Substitutions in an antibody Fv modelled against a Dysgonomonas DUF2786 protein

The target is a DUF2786 domain-containing protein from Dysgonomonas: MTKSDLIRKIKLILKHDNINKAENAGAKQGLEKALEILESNQRDLSGLDELDTTQAKAIAKFAIDFNNMKHNGEFFVALGESIEGKVPDEQFYKKLWKIMDEQNKKS

The starting Fv, numbered sequentially along each chain, is: VH: QVQLQQPGAELVQPGTSVRLSCKASGYTFTRYDMHWVKQRPGQGLEWIGEIIPEIDKINYNEKFKTKATLTVDKSSSTAYMQLSSLTSEDSAVYYCTRLDYDTNALDYWGQGTLVTVSA VL: DIQMTQSPASLSASVGETVTITCRASGNINKYLAWYQQKQGKSPQLLVYNANNLADGVPSRFSGSESGTQYSLKINSLQPEDFGSYYCQHSRYSSSTFGSGTKLELK

Here is the predicted structure of the unmutated complex.
């Protein structure tokens, strides 16, 4: 997916009511930082230690890795589906684990 | 060319409802959100709400949540706003305008529909 | 919800003068702020997006800037066609707010 498509997808996730649930606070912070990273084309890890949770840091790092052409953005699609309630939590974890496993093999 | 076509005027009676249309052309309708904006004579712009065709979601300004109902017809690339229980306070120009996700801004506007609620 | 305080409400100026219009956000809007011009009897038109980017076809005498939560529109060397009303607007995910407007009149 293009960067413009990814930015649009993240903005759509942030428009969903579920983003404001307490269990999604880390995802919300991470996605907001991810937009800053994508829009500025940031390629280094600066600013990630300011984030409150490991989840927020991981989400922001996926945006940096996208700018460095290390993946196609499928993580954000899967995250969005989980936040929107379209994919059961079990299926979301399975998707996320698969994406993370594929990235570890490329590293 | 991007165009948002609105009827020029609607004359309506108090206590009735009216449905305003906004026909979009020149772009992929589902790639952009449609916003509605009210402007009373000599006054400022007031955001009513947005409809997001891609995910079928509507976000309202709380002030308008019981006054306005937003819908779309994707097959005709047309957005609608119904205003209910009309009063003189609803006499205004109503704009449709589209949100561009790359700019986060309302980049094209309709010419507006003047709604006059007759006394 | 974020409140936008726009000032001044009205402004009289001569052709050739430089003017500045301001909007203050009640919280962080992360540069998601636009400026619109509305001439008498016409639809609004986008001037500036993301605080400091000129929309296509907008003359370079217009510029936007930000400092903290304060956002400014500057018009250098006013032209006759610049008189009208100006509005700021923030869009943060699921809500949007316009400033109250500034009427720019020929002195």
């Amino acid at each position: 997916m293009t960067k413009s498509d990814l930015i649009r997808k993240i903005k759509l996730i942030l428009k969903h009511d579920n983003i404001n649930k307490a269990e999604n606070a880390g995802a919300k912070q991470g996605l907001e930082k991810a937009l800053e990273i994508l829009e500025s084309n940031q390629r280094d890890l600066s600013g990630l230690d300011e984030l409150d949770t490991t989840q927020a840091k991981a989400i922001a790092k996926f945006a940096i890795d996208f700018n460095n052409m290390k993946h196609n953005g499928e993580f954000f699609v899967a995250l969005g589906e989980s936040i929107e309630g379209k994919v059961p939590d079990e299926q979301f974890y399975k998707k996320l684990w698969k994406i993370m496993d594929e990235q570890n093999k490329k590293s | 060319q991007v165009q948002l076509q609105q009827p020029g005027a609607e004359l309506v009676q108090p206590g009735t409802s009216v449905r305003l249309s906004c026909k979009a052309s020149g772009y992929t309708f589902t790639r952009y959100d449609m916003h509605w904006v009210k402007q009373r004579p000599g006054q400022g712009l007031e955001w009513i709400g947005e409809i997001i065709p891609e995910i079928d979601k509507i976000n309202y300004n709380e002030k308008f949540k019981t006054k306005a109902t937003l819908t779309v017809d994707k097959s005709s690339s047309t957005a609608y706003m119904q205003l209910s229980s009309l009063t003189s306070e609803d006499s205004a120009v109503y704009y449709c305008t589209r949100l561009d996700y790359d700019t986060n801004a309302l980049d094209y506007w309709g010419q507006g529909t003047l709604v006059t609620v007759s006394a | 919800d974020i409140q936008m305080t726009q000032s001044p409400a009205s402004l009289s100026a001569s052709v050739g003068e430089t003017v500045t219009i301001t909007c203050r956000a009640s919280g962080n809007i992360n540069k998601y702020l636009a400026w619109y011009q509305q001439k008498q009897g016409k639809s609004p038109q986008l001037l500036v997006y993301n605080a400091n980017n000129l929309a296509d076809g907008v003359p370079s005498r217009f510029s936007g800037s930000e400092s903290g939560t304060q956002y400014s529109l500057k018009i250098n060397s006013l032209q006759p066609e610049d008189f009208g009303s100006y509005y700021c607007q923030h869009s943060r995910y699921s809500s949007s707010t316009f400033g109250s407007g500034t009427k720019l009149e020929l002195k």

All structures and binding effects described here are inferred by computation, not observed in experiments.

Trial 1 makes VL R92->K/Y93->W in CDR-L3 of the starting template. VL R92 forms a salt bridge with target E32, while VL Y93 lies against target L14, E32 and L35 and has a backbone hydrogen bond with target K15. Predicted affinity is higher, and the variant becomes the template. VL W93 keeps the tyrosine's contacts, reaches target K11 and hydrogen bonds to target E32. VL K92 only grazes that glutamate, and VH N104 loses a hydrogen bond to target K11. The larger indole may outweigh these losses, although the two substitutions are not separated here.

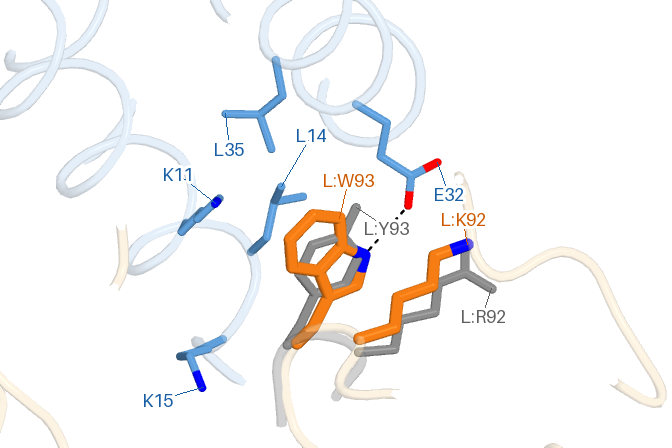
VL R92->K/Y93->W is shown with target K11, L14, K15, E32 and L35, with old side chains in gray, new ones in orange and target residues in blue. Only one of the repeated predictions is pictured each time, with dashes for its possible hydrogen bonds; the text follows the consensus of the predictions, so the two can differ.

Trial 2, VH D33->E, lengthens a CDR-H1 acid that pairs with target K15. Predicted affinity is essentially unchanged, and the template stays. The glutamate keeps the salt bridge and adds packing against the lysine, but VH Y101 loses its own packing there, and VH T30 and R31 lose their backbone hydrogen bonds with target R8. The gain and losses plausibly cancel.

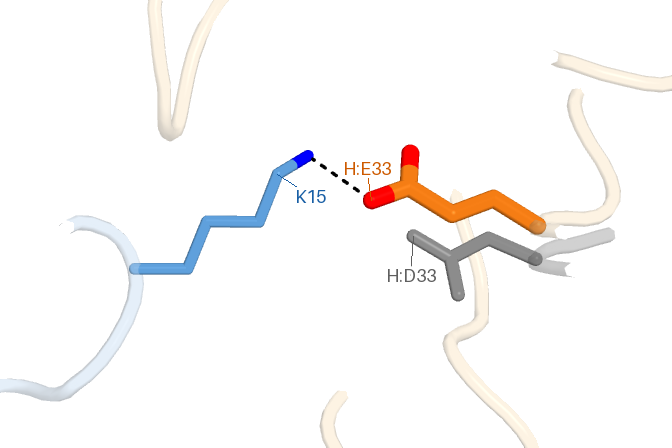
VH D33->E is shown beside target K15.

Trial 3 combines VH D102->R with VL N30->S/Y32->R. VH D102 in CDR-H3 hydrogen bonds to target S4. In CDR-L1, VL N30 brushes target E36 and VL Y32 hydrogen bonds to target E39. The variant has much lower predicted affinity and is dropped. Its placement on the target is too uncertain to assign contacts. Replacing two hydrogen-bonding residues with long cations may disturb the fit, but no single substitution can be blamed.

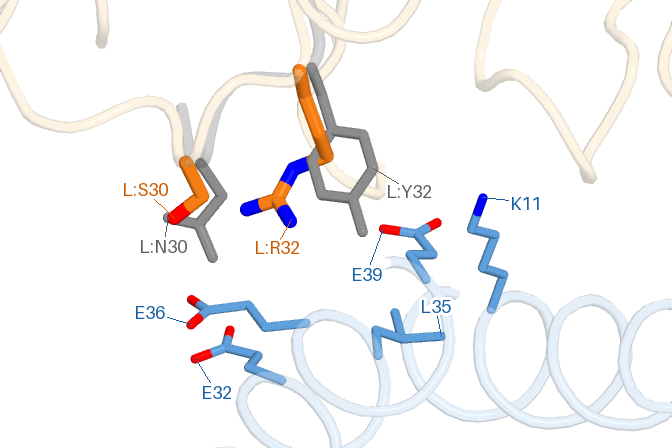
VL N30->S/Y32->R is shown with target K11, E32, L35, E36 and E39.

Trial 4 makes VH R31->Y/Y101->E and VL W93->Q. VH R31 in CDR-H1 forms a salt bridge with target D5 and, despite the like charge, rests against target R8, with which it has a backbone hydrogen bond. VH Y101 in CDR-H3 spans target R8, K11, L12 and K15, with a backbone hydrogen bond to K11. VL W93 contacts target K11, L14, K15, E32 and L35. Predicted affinity is far lower, so the template is retained. No reliable complex emerges, possibly because glutamate and glutamine cannot replace the broad surfaces of two central rings.

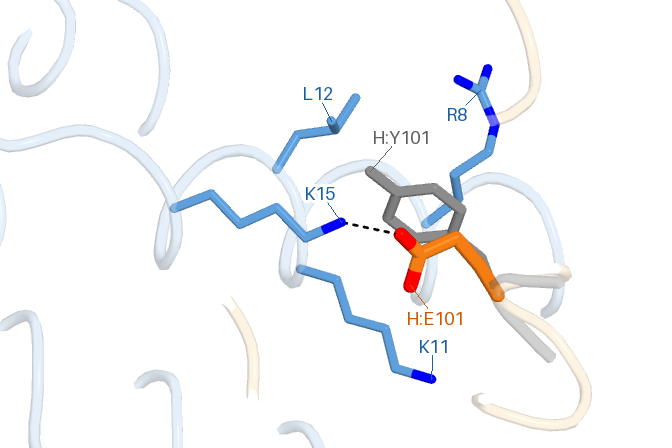
VH Y101->E is shown with target R8, K11, L12 and K15.

Trial 5 introduces VL N30->G/K31->L/S91->H. VL N30 has only marginal contact with target E36, and the other two residues have no consistent partner on the target. This combination gives higher predicted affinity and is carried forward. VL H91 in CDR-L3 now hydrogen bonds to target K15, whereas VL G30 and L31 make no stable contact. The new bond is a plausible cause, but an effect of the other substitutions on CDR-L1 shape cannot be excluded.

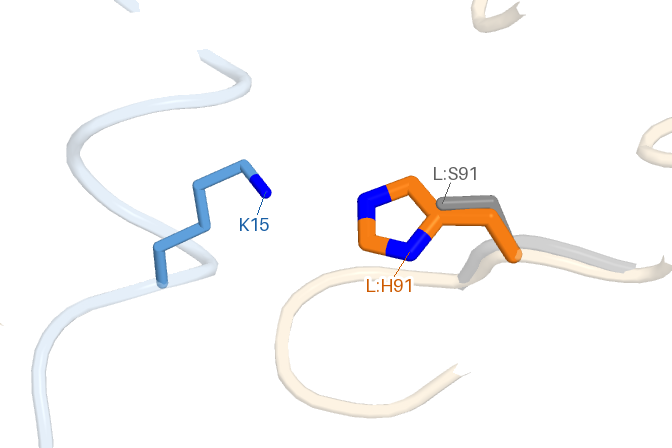
VL S91->H is shown beside target K15.

Trial 6 makes VH R31->K/L99->D and VL Y32->Q. VH R31 engages target D5 and R8, VH L99 in CDR-H3 grazes target K15, and VL Y32 in this template lightly contacts target L35 and E39. Predicted affinity is much lower, and none of the substitutions is kept. The binding geometry is unresolved. Loss of the arginine's pairing, or the cost of putting a charge in place of leucine, could contribute.

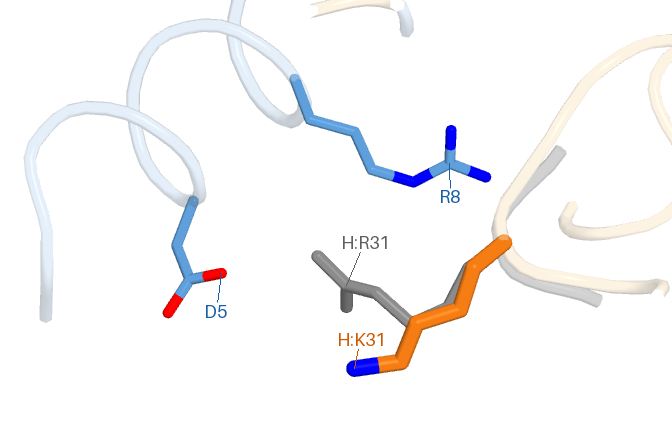
VH R31->K is shown with target D5 and R8.

In trial 7, VH Y101->H replaces the ring that covers target R8, K11, L12 and K15. The result is lower predicted affinity, and the tyrosine stays. Histidine retains the first three partners and the backbone hydrogen bond but no longer reaches target K15. Elsewhere, VH T30 loses its bond with target R8, and VL W93 gains packing against target E32. The smaller, more polar ring probably covers this helical face less well.

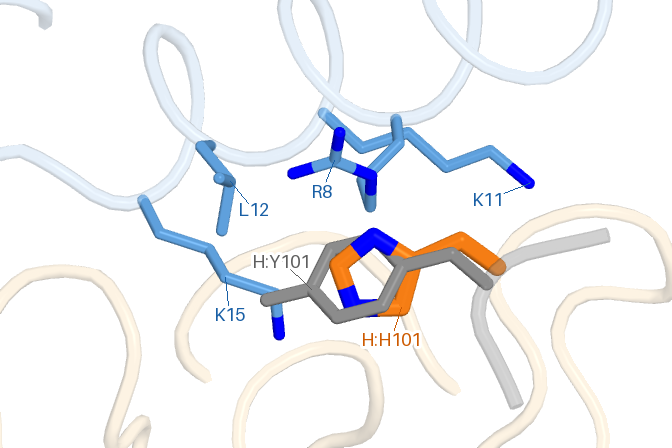
VH Y101->H is shown with target R8, K11, L12 and K15.

Trial 8, VH E50->P/L99->N/Y101->R, alters three neighbours of target K15. VH E50 in CDR-H2 forms a salt bridge with it, VH L99 brushes it, and VH Y101 lies across it and the preceding helical turns. Predicted affinity is far lower than for the template, which stands. The new contacts cannot be assigned with confidence. Removing an acid and adding arginine beside target R8, K11 and K15 probably worsens charge complementarity, and proline may also distort the backbone.

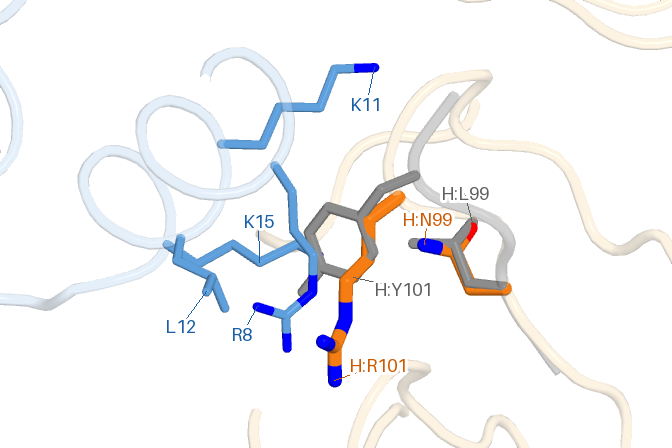
VH L99->N/Y101->R is superimposed on the template's pose, with target R8, K11, L12 and K15.

Trial 9, VH E50->D, shortens the same CDR-H2 acid that pairs with target K15. Predicted affinity is higher, making this variant the template. VH D50 has no persistent target contact, but VH I55 now rests against target K15 and VH K57 hydrogen bonds to that lysine's backbone. VL W93 loses its backbone bond with the same residue. The shorter side chain may let CDR-H2 settle more favorably around the lysine, compensating for the lost salt bridge.

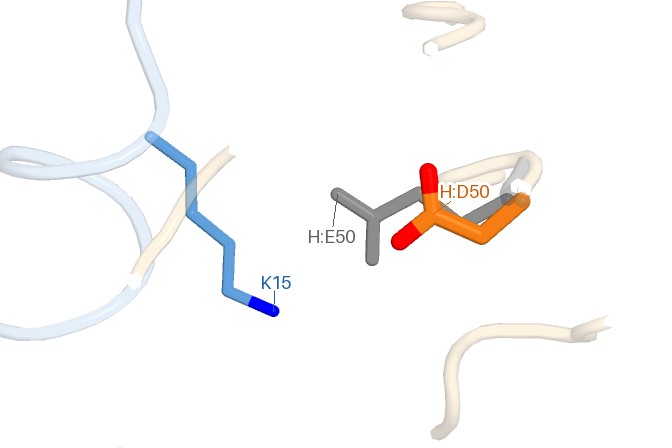
VH E50->D is shown beside target K15.

Trial 10 makes VH I52->L at a CDR-H2 position that sits against target K15. The leucine variant has much lower predicted affinity and is discarded. VH L52 only skims target R8 and L12. Packing of VH I55 with target K15 and of VH E54 with target L12 is lost, as is the bond from VH T30 to target R8. VH D50, VH K57 and VL W93 gain contacts with target K15, apparently without compensating. Since the two residues are isomers, the position probably depends on isoleucine's beta-branched shape as well as its hydrophobicity.

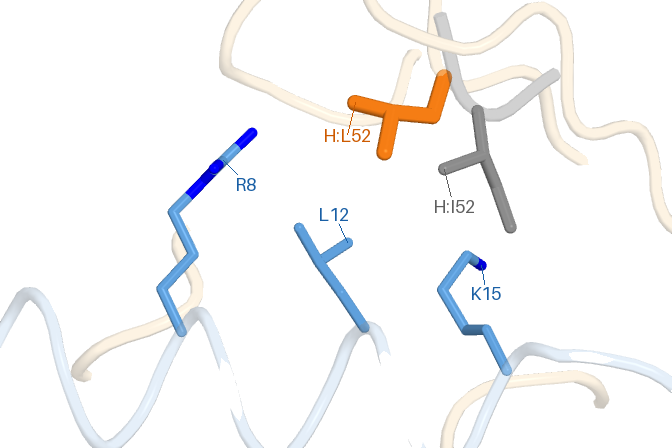
VH I52->L is shown with target R8, L12 and K15.

Trial 11 pairs VH R31->K with VL K92->Y. The arginine contacts target D5 and R8, while VL K92 only just reaches target E32. Predicted affinity is far lower, and the template is unchanged. VH K31 keeps the packing and backbone bond with target R8 but lacks the salt bridge to target D5. VL Y92 gains a hydrogen bond to target E32 as VL W93 loses its own. Either the missing bridge or this exchange of partners could be responsible.

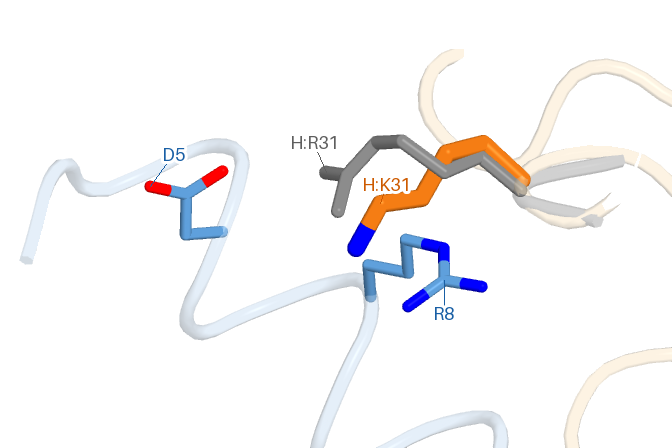
VH R31->K is drawn alongside target D5 and R8.

Trial 12, VL W93->G, removes the side chain that covers target K11, L14, K15 and L35 and hydrogen bonds to target E32. With glycine, predicted affinity is lower, so tryptophan remains. Only faint contacts with target L14 and K15 survive at this position. The VH T30 bond with target R8 and the VH R31 bridge to target D5 also disappear, suggesting that the indole helps orient the whole Fv.

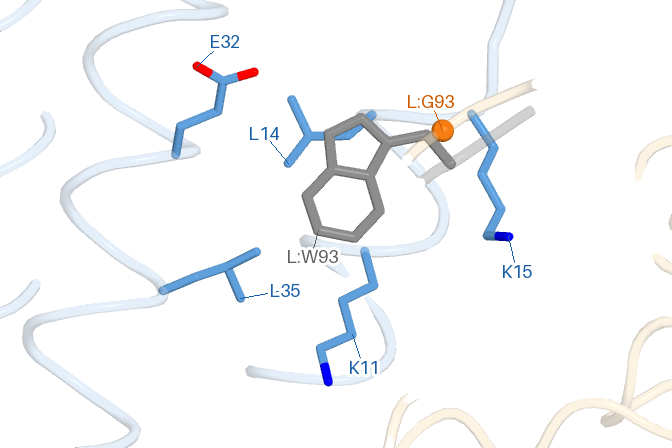
VL W93->G is shown with target K11, L14, K15, E32 and L35.

Trial 13 makes VL S94->V at a CDR-L3 residue in slight contact with target K15. Predicted affinity stays about level, and the substitution is not adopted. Valine fits against the lysine and VL W93 regains its backbone bond there, but VH K57 loses its bond to the lysine's backbone. The contacts appear to be redistributed without net benefit.

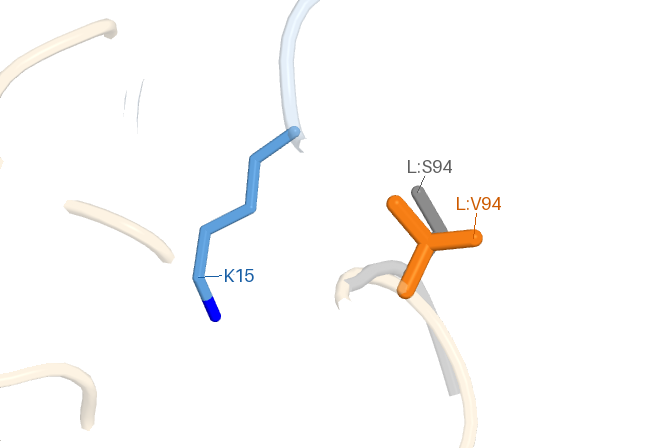
VL S94->V is shown beside target K15.

Trial 14, VL W93->Y, restores the starting residue where tryptophan meets target K11, L14, K15, E32 and L35. The reversion has lower predicted affinity and is not kept. Tyrosine contacts target L14 and L35 and forms a backbone hydrogen bond with target K15, but lacks the packing against both lysines and the bond to target E32. This isolates the advantage of tryptophan in the current template and supports its suspected role in trial 1.

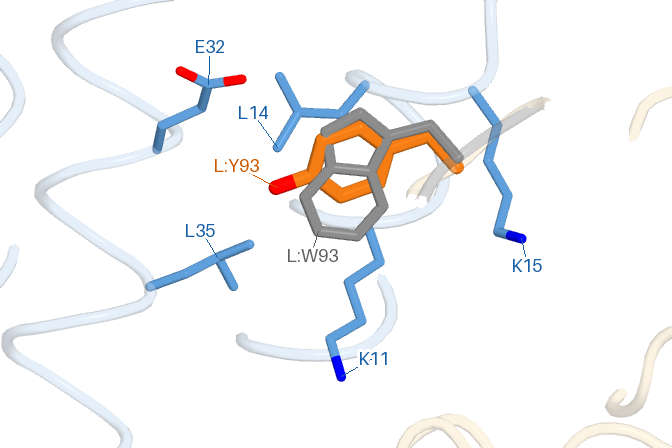
VL W93->Y is shown with target K11, L14, K15, E32 and L35.

In trial 15, VH I52->K replaces the isoleucine lying against target K15. Predicted affinity is much lower, and the template keeps isoleucine. No dependable binding orientation is obtained. Lysine lacks the beta-branched shape, as leucine does, and its charge is also likely to repel target K15.

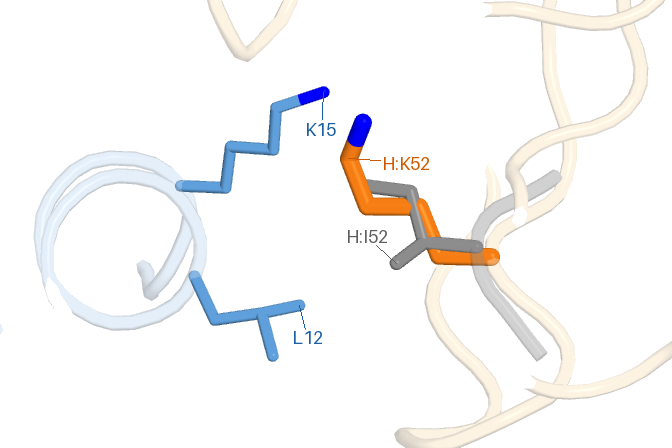
VH I52->K is superimposed on the template's pose, with target L12 and K15.

Trial 16 combines VH R31->K with VL H91->R. VH R31 pairs with target D5 and lies along target R8, and VL H91 hydrogen bonds to target K15. The pair gives far lower predicted affinity and is set aside. VH K31 loses the salt bridge and scarcely contacts target R8, while VL R91 brings a positive charge close to target K15. VH Y101 gains a hydrogen bond to that lysine. Both the lost bridge and charge repulsion may contribute. Every variant replacing VH R31 fares much worse, but that position is never changed alone.

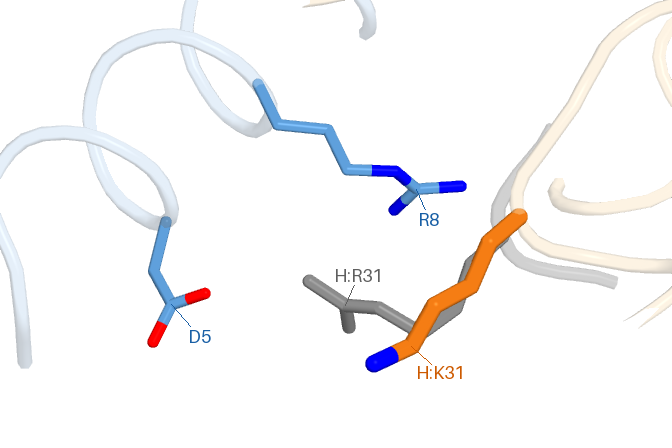
VH R31->K is shown next to target D5 and R8.

The best design is the template from trial 9, carrying VH E50->D and VL N30->G/K31->L/S91->H/R92->K/Y93->W. Its predicted affinity is much higher than that of the starting Fv, and its interface is modelled with confidence.

Its sequence is: VH: QVQLQQPGAELVQPGTSVRLSCKASGYTFTRYDMHWVKQRPGQGLEWIGDIIPEIDKINYNEKFKTKATLTVDKSSSTAYMQLSSLTSEDSAVYYCTRLDYDTNALDYWGQGTLVTVSA VL: DIQMTQSPASLSASVGETVTITCRASGNIGLYLAWYQQKQGKSPQLLVYNANNLADGVPSRFSGSESGTQYSLKINSLQPEDFGSYYCQHHKWSSSTFGSGTKLELK

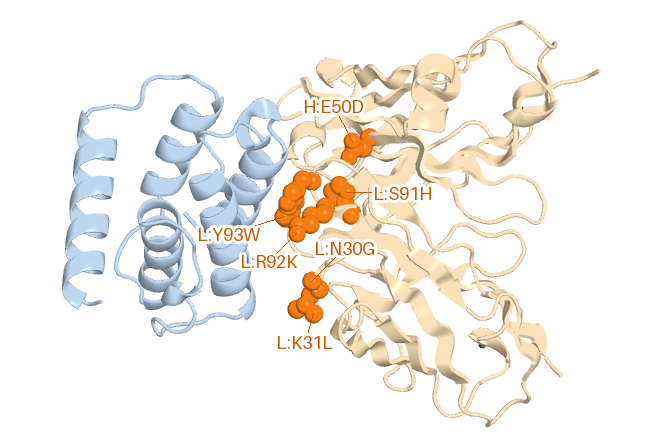
The final complex is shown with the target in pale blue, the Fv in pale orange and the side chains that differ from the start as orange spheres.

Overall, the predictions favor two large aromatic residues against the target's helices: tyrosine at VH 101 across target R8, K11, L12 and K15, and tryptophan at VL 93 over target K11, L14, K15 and L35, with a hydrogen bond to target E32. Target K15 is the hub, met by the acid VH D33, the nonpolar VH I52 and I55, and the hydrogen-bonding VL H91. More direct contact with it is not automatically better, since aspartate is preferred at VH 50 despite giving up a salt bridge, and VH D33->E and VL S94->V bring no clear gain.

Around this core, the favored design pairs VH R31 with target D5, VH E54 with target R8 and VH K57 with target D17, while VH D102 and VL Y32 hydrogen bond to target S4 and E39, respectively. The predictions disfavor histidine at VH 101, tyrosine or glycine at VL 93, and leucine or lysine at VH 52. Less certainly, because the evidence comes mostly from combined substitutions, they also favor keeping arginine at VH 31 and avoiding added positive charge beside target K15.